# Side-chain substitutions in a minibinder against a DUF1488 protein

The starting design was a helical minibinder of 89 residues, with its second and third helices laid against a DUF1488 domain-containing protein from Paraburkholderia.

Target sequence: MEKPEFEPQILASRQGVSFRLVRGQTLVECVITTAALEAHFWLEDRADDLRILRTFRDGYSRIRAIAERKLLAHLGARVELTPDDFGRH

Starting binder sequence: SRAEEETMREFLRELREALESGEVRTEEQFADFVSDLNDRLQRKFRRENPGRRKSDRFVAKMQRVQNIAEEAEGDLWEIYREFARILLD

Binder residues Leu41, Gln42, Phe45, Phe58, Val59 and Met62 surrounded Trp42, in a loop of the target, and binder Asn38 hydrogen-bonded to it. Along helix 3, binder Asp56, Glu70 and Glu71 formed salt bridges with target arginines.

All structures and outcomes described here were computed from a model, and none was verified by measurement. Each mutant was built on the best design so far, called the baseline, and compared with it. Residues below belong to the binder unless assigned to the target.

## 1. p.Asn67Tyr

Asn67, in helix 3, hydrogen-bonded to the backbone of target Asp58 and Arg62 and lay against target Gly59 and Ser61. The prediction was that, if p.Asn67Tyr were made, the binder would bind equally well. The tyrosine rested on target Ser61 and Arg62, so ring packing may have offset the lost hydrogen bonds. Asn67 was retained.

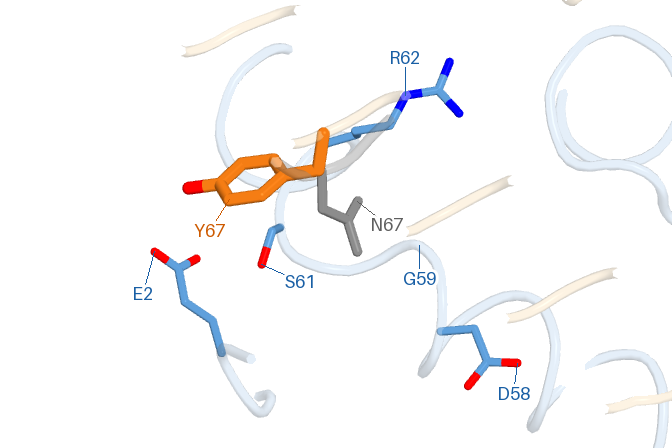
The p.Asn67Tyr site, with the old side chain gray, the new one orange, and target Glu2, Asp58, Gly59, Ser61 and Arg62 blue. Here and below, any dashes link polar atoms that lie close in one sampled model; the text follows the consensus of the predictions, so the two can differ.

## 2. p.Asp36Ala

Asp36, in helix 2, formed a salt bridge with target Arg88. With p.Asp36Ala, the design likely ranked alongside the baseline, which stayed in place. Alanine made no lasting contact with the target, suggesting that this ion pair had contributed little.

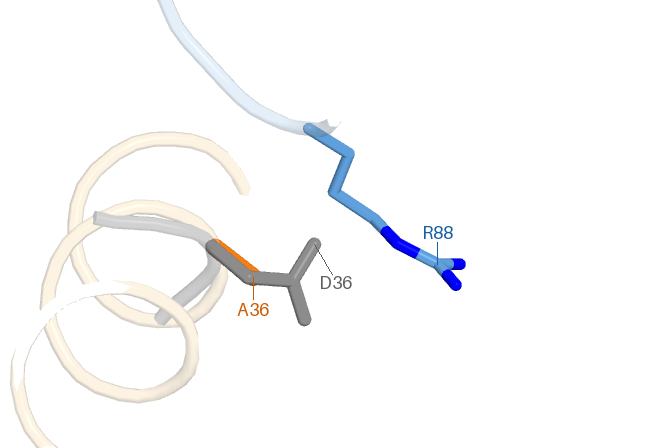
The p.Asp36Ala site beside target Arg88.

## 3. p.Glu4Asp

Glu4, in helix 1, had no stable contact with the target. Predicted engagement by the p.Glu4Asp mutant intensified greatly, and it became the baseline. The shorter aspartate also stayed clear of the target. Elsewhere, Asp32 met target Arg88 and Gln42 hydrogen-bonded to the backbone of target Glu38, while Val59 and Met62 left target Trp42 and Glu71 no longer lay near the like-charged target Glu2. The effect was presumably indirect, and these shifts did not clearly explain its size.

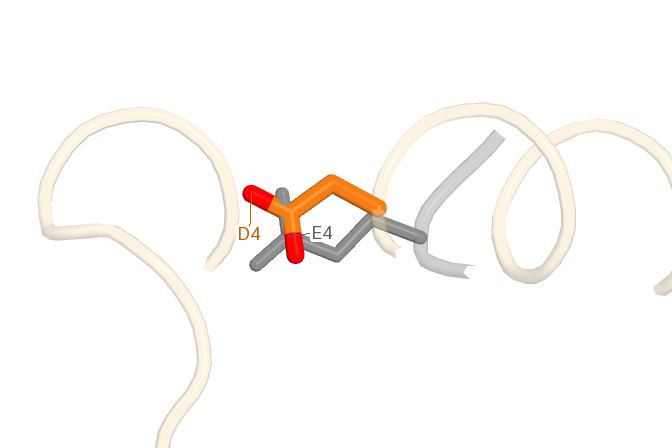
The p.Glu4Asp site, with no target residue near enough to be drawn.

## 4. p.Arg52His

Arg52, in the loop between helices 2 and 3, only grazed target Glu44. The p.Arg52His mutant's predicted affinity decreased sharply, and arginine was kept. Histidine made no steady contact, and neighboring Arg53 lost its packing against target Glu44 and Arg51. Arg52 may therefore have helped to position the loop.

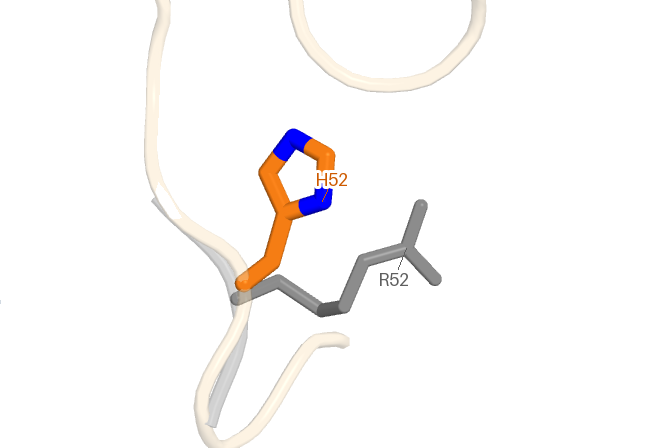
The p.Arg52His site, with no target residue within drawing range.

## 5. p.Glu28Ser

Glu28, in helix 2, made no persistent contact with the target. If serine took its place, the binder was expected to bind about as well, so the baseline stood. Ser28 merely brushed target Arg88, consistent with a peripheral position where charge and length mattered little.

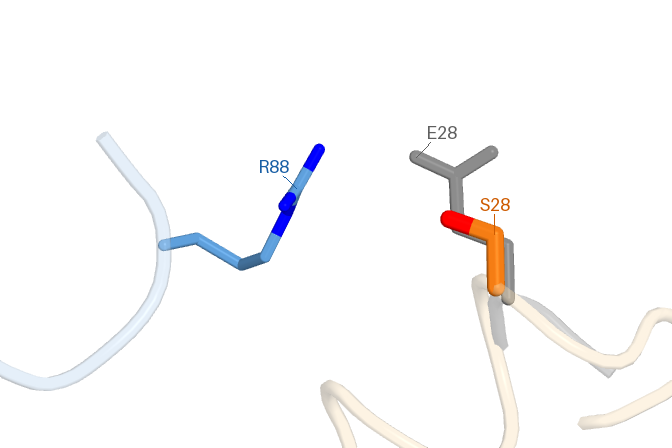
The p.Glu28Ser site with target Arg88.

## 6. p.Arg57His

Arg57, early in helix 3, likewise lacked a steady partner on the target. With p.Arg57His, the binder likely ranked level with the baseline, and the mutation was not adopted. Histidine found no partner either, which probably explained the tolerance.

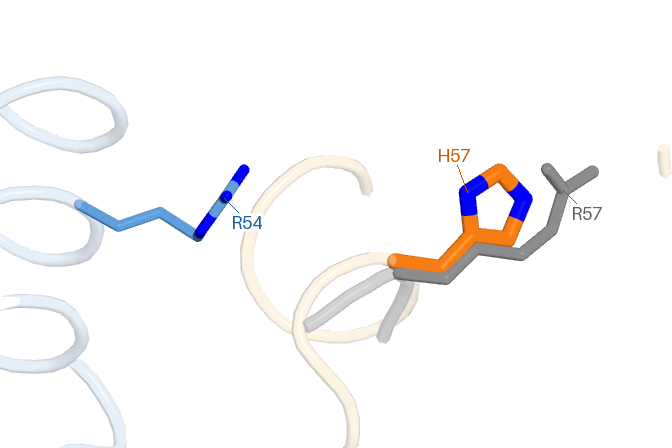
The p.Arg57His site with target Arg54.

## 7. p.Phe58Leu

Phe58, in helix 3, lay against target Trp42. Modelled engagement by the p.Phe58Leu mutant waned markedly, so phenylalanine stayed. Leucine still touched the tryptophan, and Val59 and Met62 returned to it. A smaller, branched side chain apparently could not replace the broad aromatic surface that phenylalanine offered the indole ring.

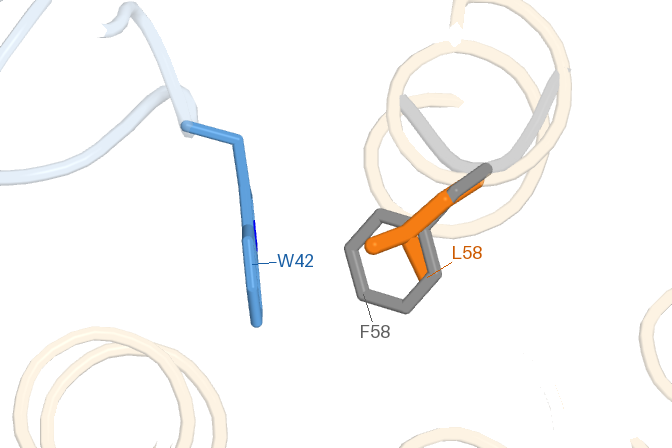
The p.Phe58Leu site against target Trp42.

## 8. p.Arg46Ala

Arg46, in helix 2, donated a hydrogen bond to the backbone of target Glu38. The p.Arg46Ala mutant's computed affinity was maintained, leaving the baseline unchanged. Alanine no longer reached the target. A bond from a long, flexible side chain competes with water and restricts motion, so its net value here may have been small.

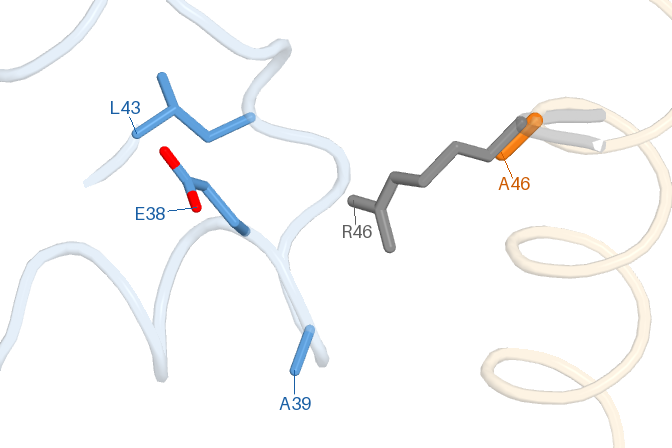
The p.Arg46Ala site with target Glu38, Ala39 and Leu43.

## 9. p.Phe45Tyr

Phe45 flanked target Trp42 from helix 2. If p.Phe45Tyr were made, the model indicated, the binder would bind worse, and the mutation was set aside. Tyrosine still met the tryptophan, although distant Glu70 lost its salt bridge with target Arg69. The added hydroxyl may have suited the nonpolar cluster poorly or nudged the binder's seating.

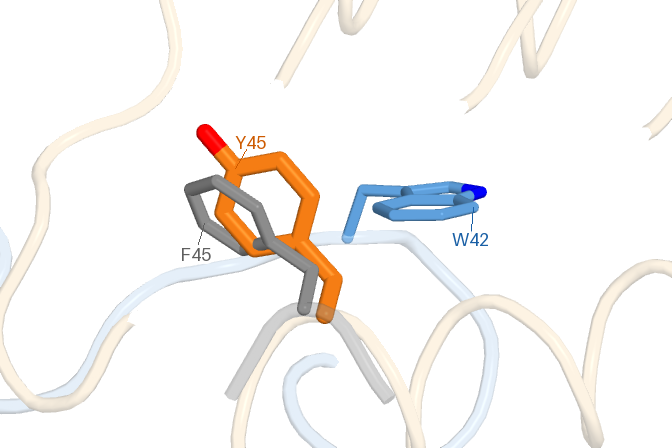
The p.Phe45Tyr site against target Trp42.

## 10. p.Ala60Gln

Ala60, in helix 3, made only glancing contact with target Asp58. With p.Ala60Gln, the design likely ranked beside the baseline and did not replace it. Glutamine leaned on that aspartate, but Asn67 lost its bond to the same residue's backbone and Glu70 its pairing with target Arg69. Gain and losses may have cancelled.

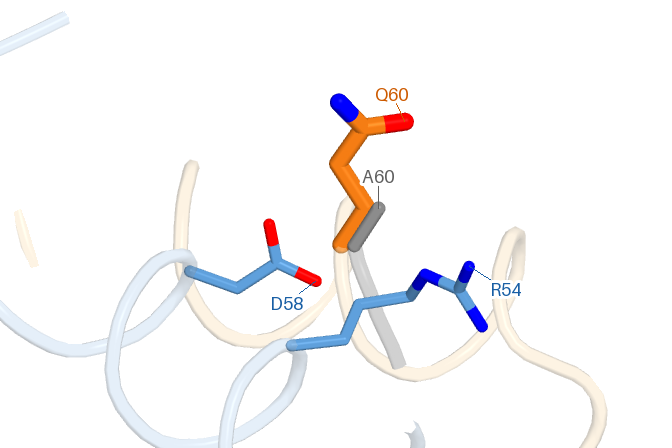
The p.Ala60Gln site with target Arg54 and Asp58.

## 11. p.Arg53Glu

Loop residue Arg53 touched target Glu44 and Arg51, pairing with the former while sharing the charge of the latter. Predicted engagement by the p.Arg53Glu mutant persisted essentially unchanged, and arginine remained. Glutamate formed a salt bridge with target Arg51 but sat near target Glu44. Either charge thus met both attraction and repulsion, a plausible reason why neither was preferred.

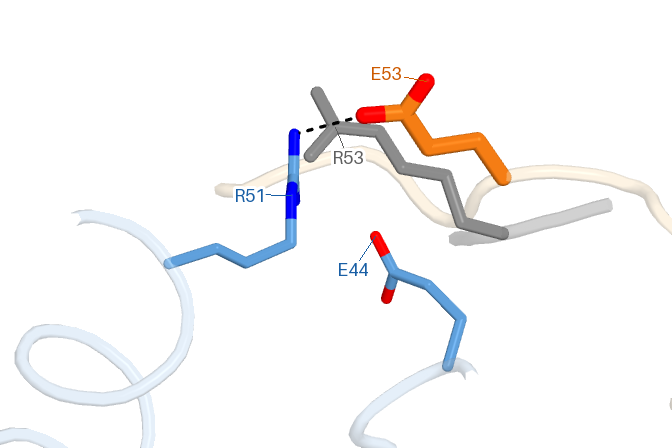
The p.Arg53Glu site with target Glu44 and Arg51.

## 12. p.Ala60Arg

Ala60, at the fringe of target Asp58, was next replaced by arginine. The p.Ala60Arg mutant's expected affinity held steady, as did the baseline. Arginine lay against the aspartate without forming a salt bridge and approached the like-charged target Arg54, while Gln63 and Asn67 each gave up bonding to part of the target backbone. As with glutamine, extra reach seemed to bring offsetting costs.

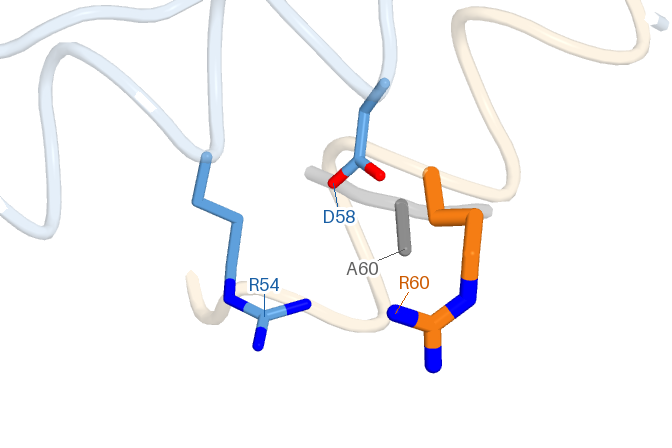
The p.Ala60Arg site with target Arg54 and Asp58.

## 13. p.Asp56Thr

Asp56, near the start of helix 3, formed salt bridges with target Arg51 and Arg54. If threonine were substituted, the binder was predicted to bind far worse, so aspartate was retained. Threonine touched both arginines but, being neutral, could not balance their charge. The lost ion pairs were the likeliest cause.

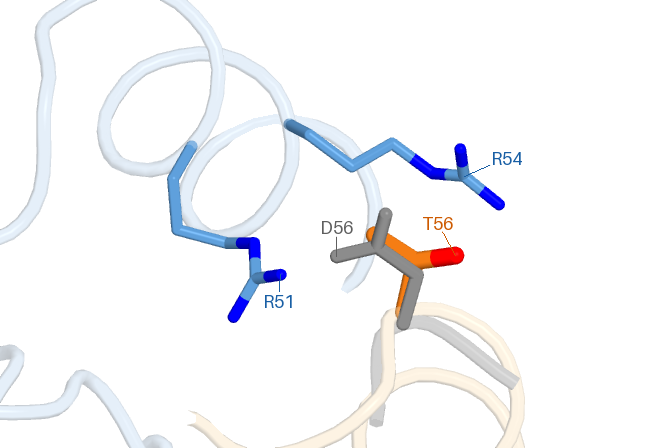
The p.Asp56Thr site with target Arg51 and Arg54.

## 14. p.Gln63Asn

Gln63, in helix 3, hydrogen-bonded to the backbone of target Phe41 and nestled against target Phe41, Asp58 and Gly59. With p.Gln63Asn, the binder likely ranked above the baseline, and the mutation was carried forward with p.Glu4Asp. Asparagine preserved these contacts. In addition, Val59 met target Thr55, Asn67 met target Gly59, and Glu70 paired with target Arg62. Shortening the side chain by a methylene group may have let helix 3 settle closer.

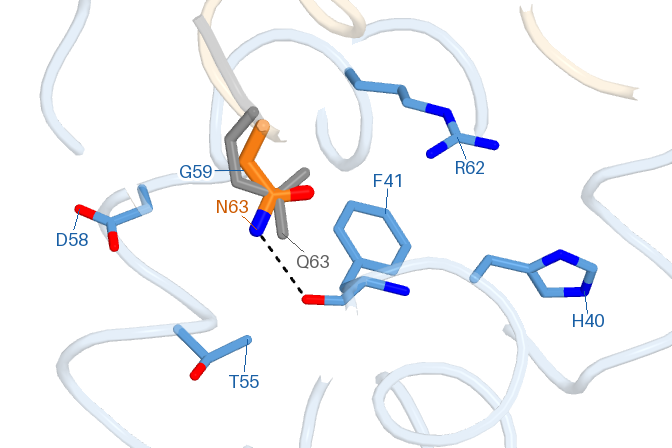
The p.Gln63Asn site among target His40, Phe41, Thr55, Asp58, Gly59 and Arg62.

## 15. p.Asn63Ile

Asn63, bonded to the backbone of target Phe41, was in turn changed to isoleucine. Computed engagement by the p.Asn63Ile mutant waned steeply, and asparagine stayed. Isoleucine touched target Phe41 and Asp58 but lost the hydrogen bond and the contact with target Gly59, and Val59 left target Thr55. The site appeared to prefer an amide, especially a short one, to a branched hydrocarbon. Shape probably mattered as well as bonding, since p.Ala60Arg had lost the equivalent bond without penalty.

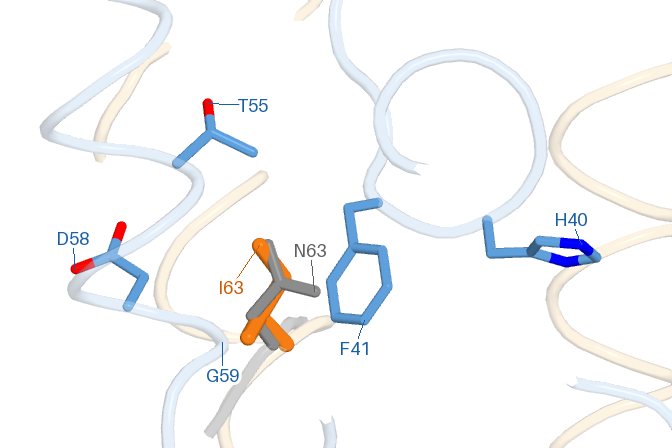
The p.Asn63Ile site among target His40, Phe41, Thr55, Asp58 and Gly59.

## 16. p.Gln42Tyr

Gln42, in helix 2, hydrogen-bonded to the backbone of target Ala39 and Trp42 and rested on that tryptophan. The p.Gln42Tyr mutant's predicted affinity was maintained, and the baseline was kept. Tyrosine lay against both residues and bonded instead to the backbone of target Glu38 and Leu43, while Arg46 lost its hold on target Glu38. One set of contacts seemingly stood in for another.

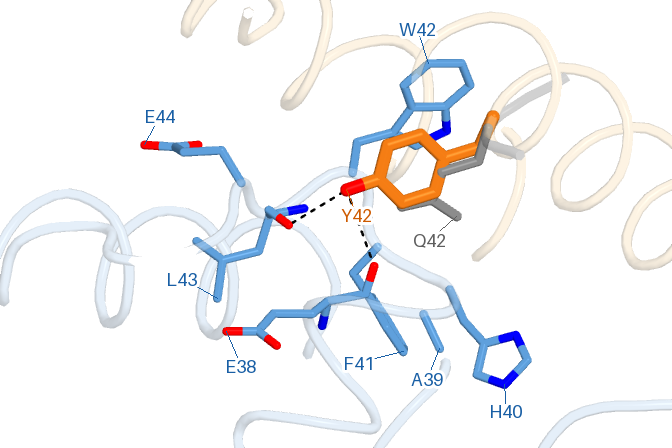
The p.Gln42Tyr site beside the target segment from Glu38 to Glu44.

## 17. p.Lys54Pro

Loop residue Lys54 touched target Trp42 and hydrogen-bonded through its own backbone to target Arg51. If p.Lys54Pro were made, the binder was expected to bind equally well, so lysine remained. Proline kept the backbone bond but left the tryptophan, which Val59 and Met62 now contacted. The main chain may have mattered more here than the side chain.

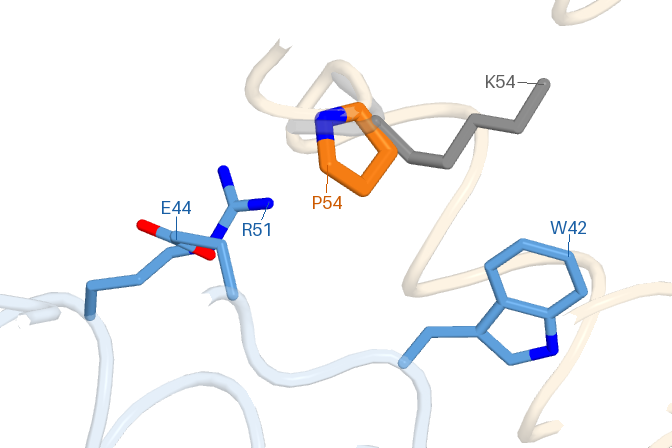
The p.Lys54Pro site with target Trp42, Glu44 and Arg51.

## The final design and what the target favored

The best design was p.Glu4Asp/p.Gln63Asn, which was predicted to bind far better than the start and had a confidently modelled interface.

Final binder sequence: SRADEETMREFLRELREALESGEVRTEEQFADFVSDLNDRLQRKFRRENPGRRKSDRFVAKMNRVQNIAEEAEGDLWEIYREFARILLD

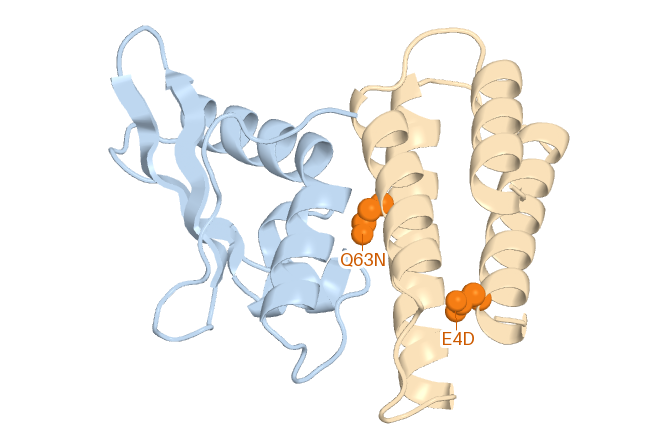
The final complex, with the target pale blue, the binder pale orange, and the side chains from p.Glu4Asp/p.Gln63Asn as orange spheres.

The predictions favored a binder that enclosed target Trp42 with nonpolar aromatic rings at Phe45 and Phe58, offered the carboxylate of Asp56 to target Arg51 and Arg54, and placed a short amide, Asn63, against the backbone of target Phe41. They also favored Asp4 and Arg52, although direct contacts explained neither preference. Asn38, Asp39, Leu41, Glu70 and Glu71 contributed contacts but were never varied. Positions 28, 36, 42, 46, 53, 54, 57, 60 and 67 accepted the substitutions tried without clear gain or loss.

The choices to avoid, by these predictions, were a ring hydroxyl at 45, histidine at 52, loss of the negative charge at 56, a smaller aliphatic side chain at 58 and a branched hydrophobic one at 63.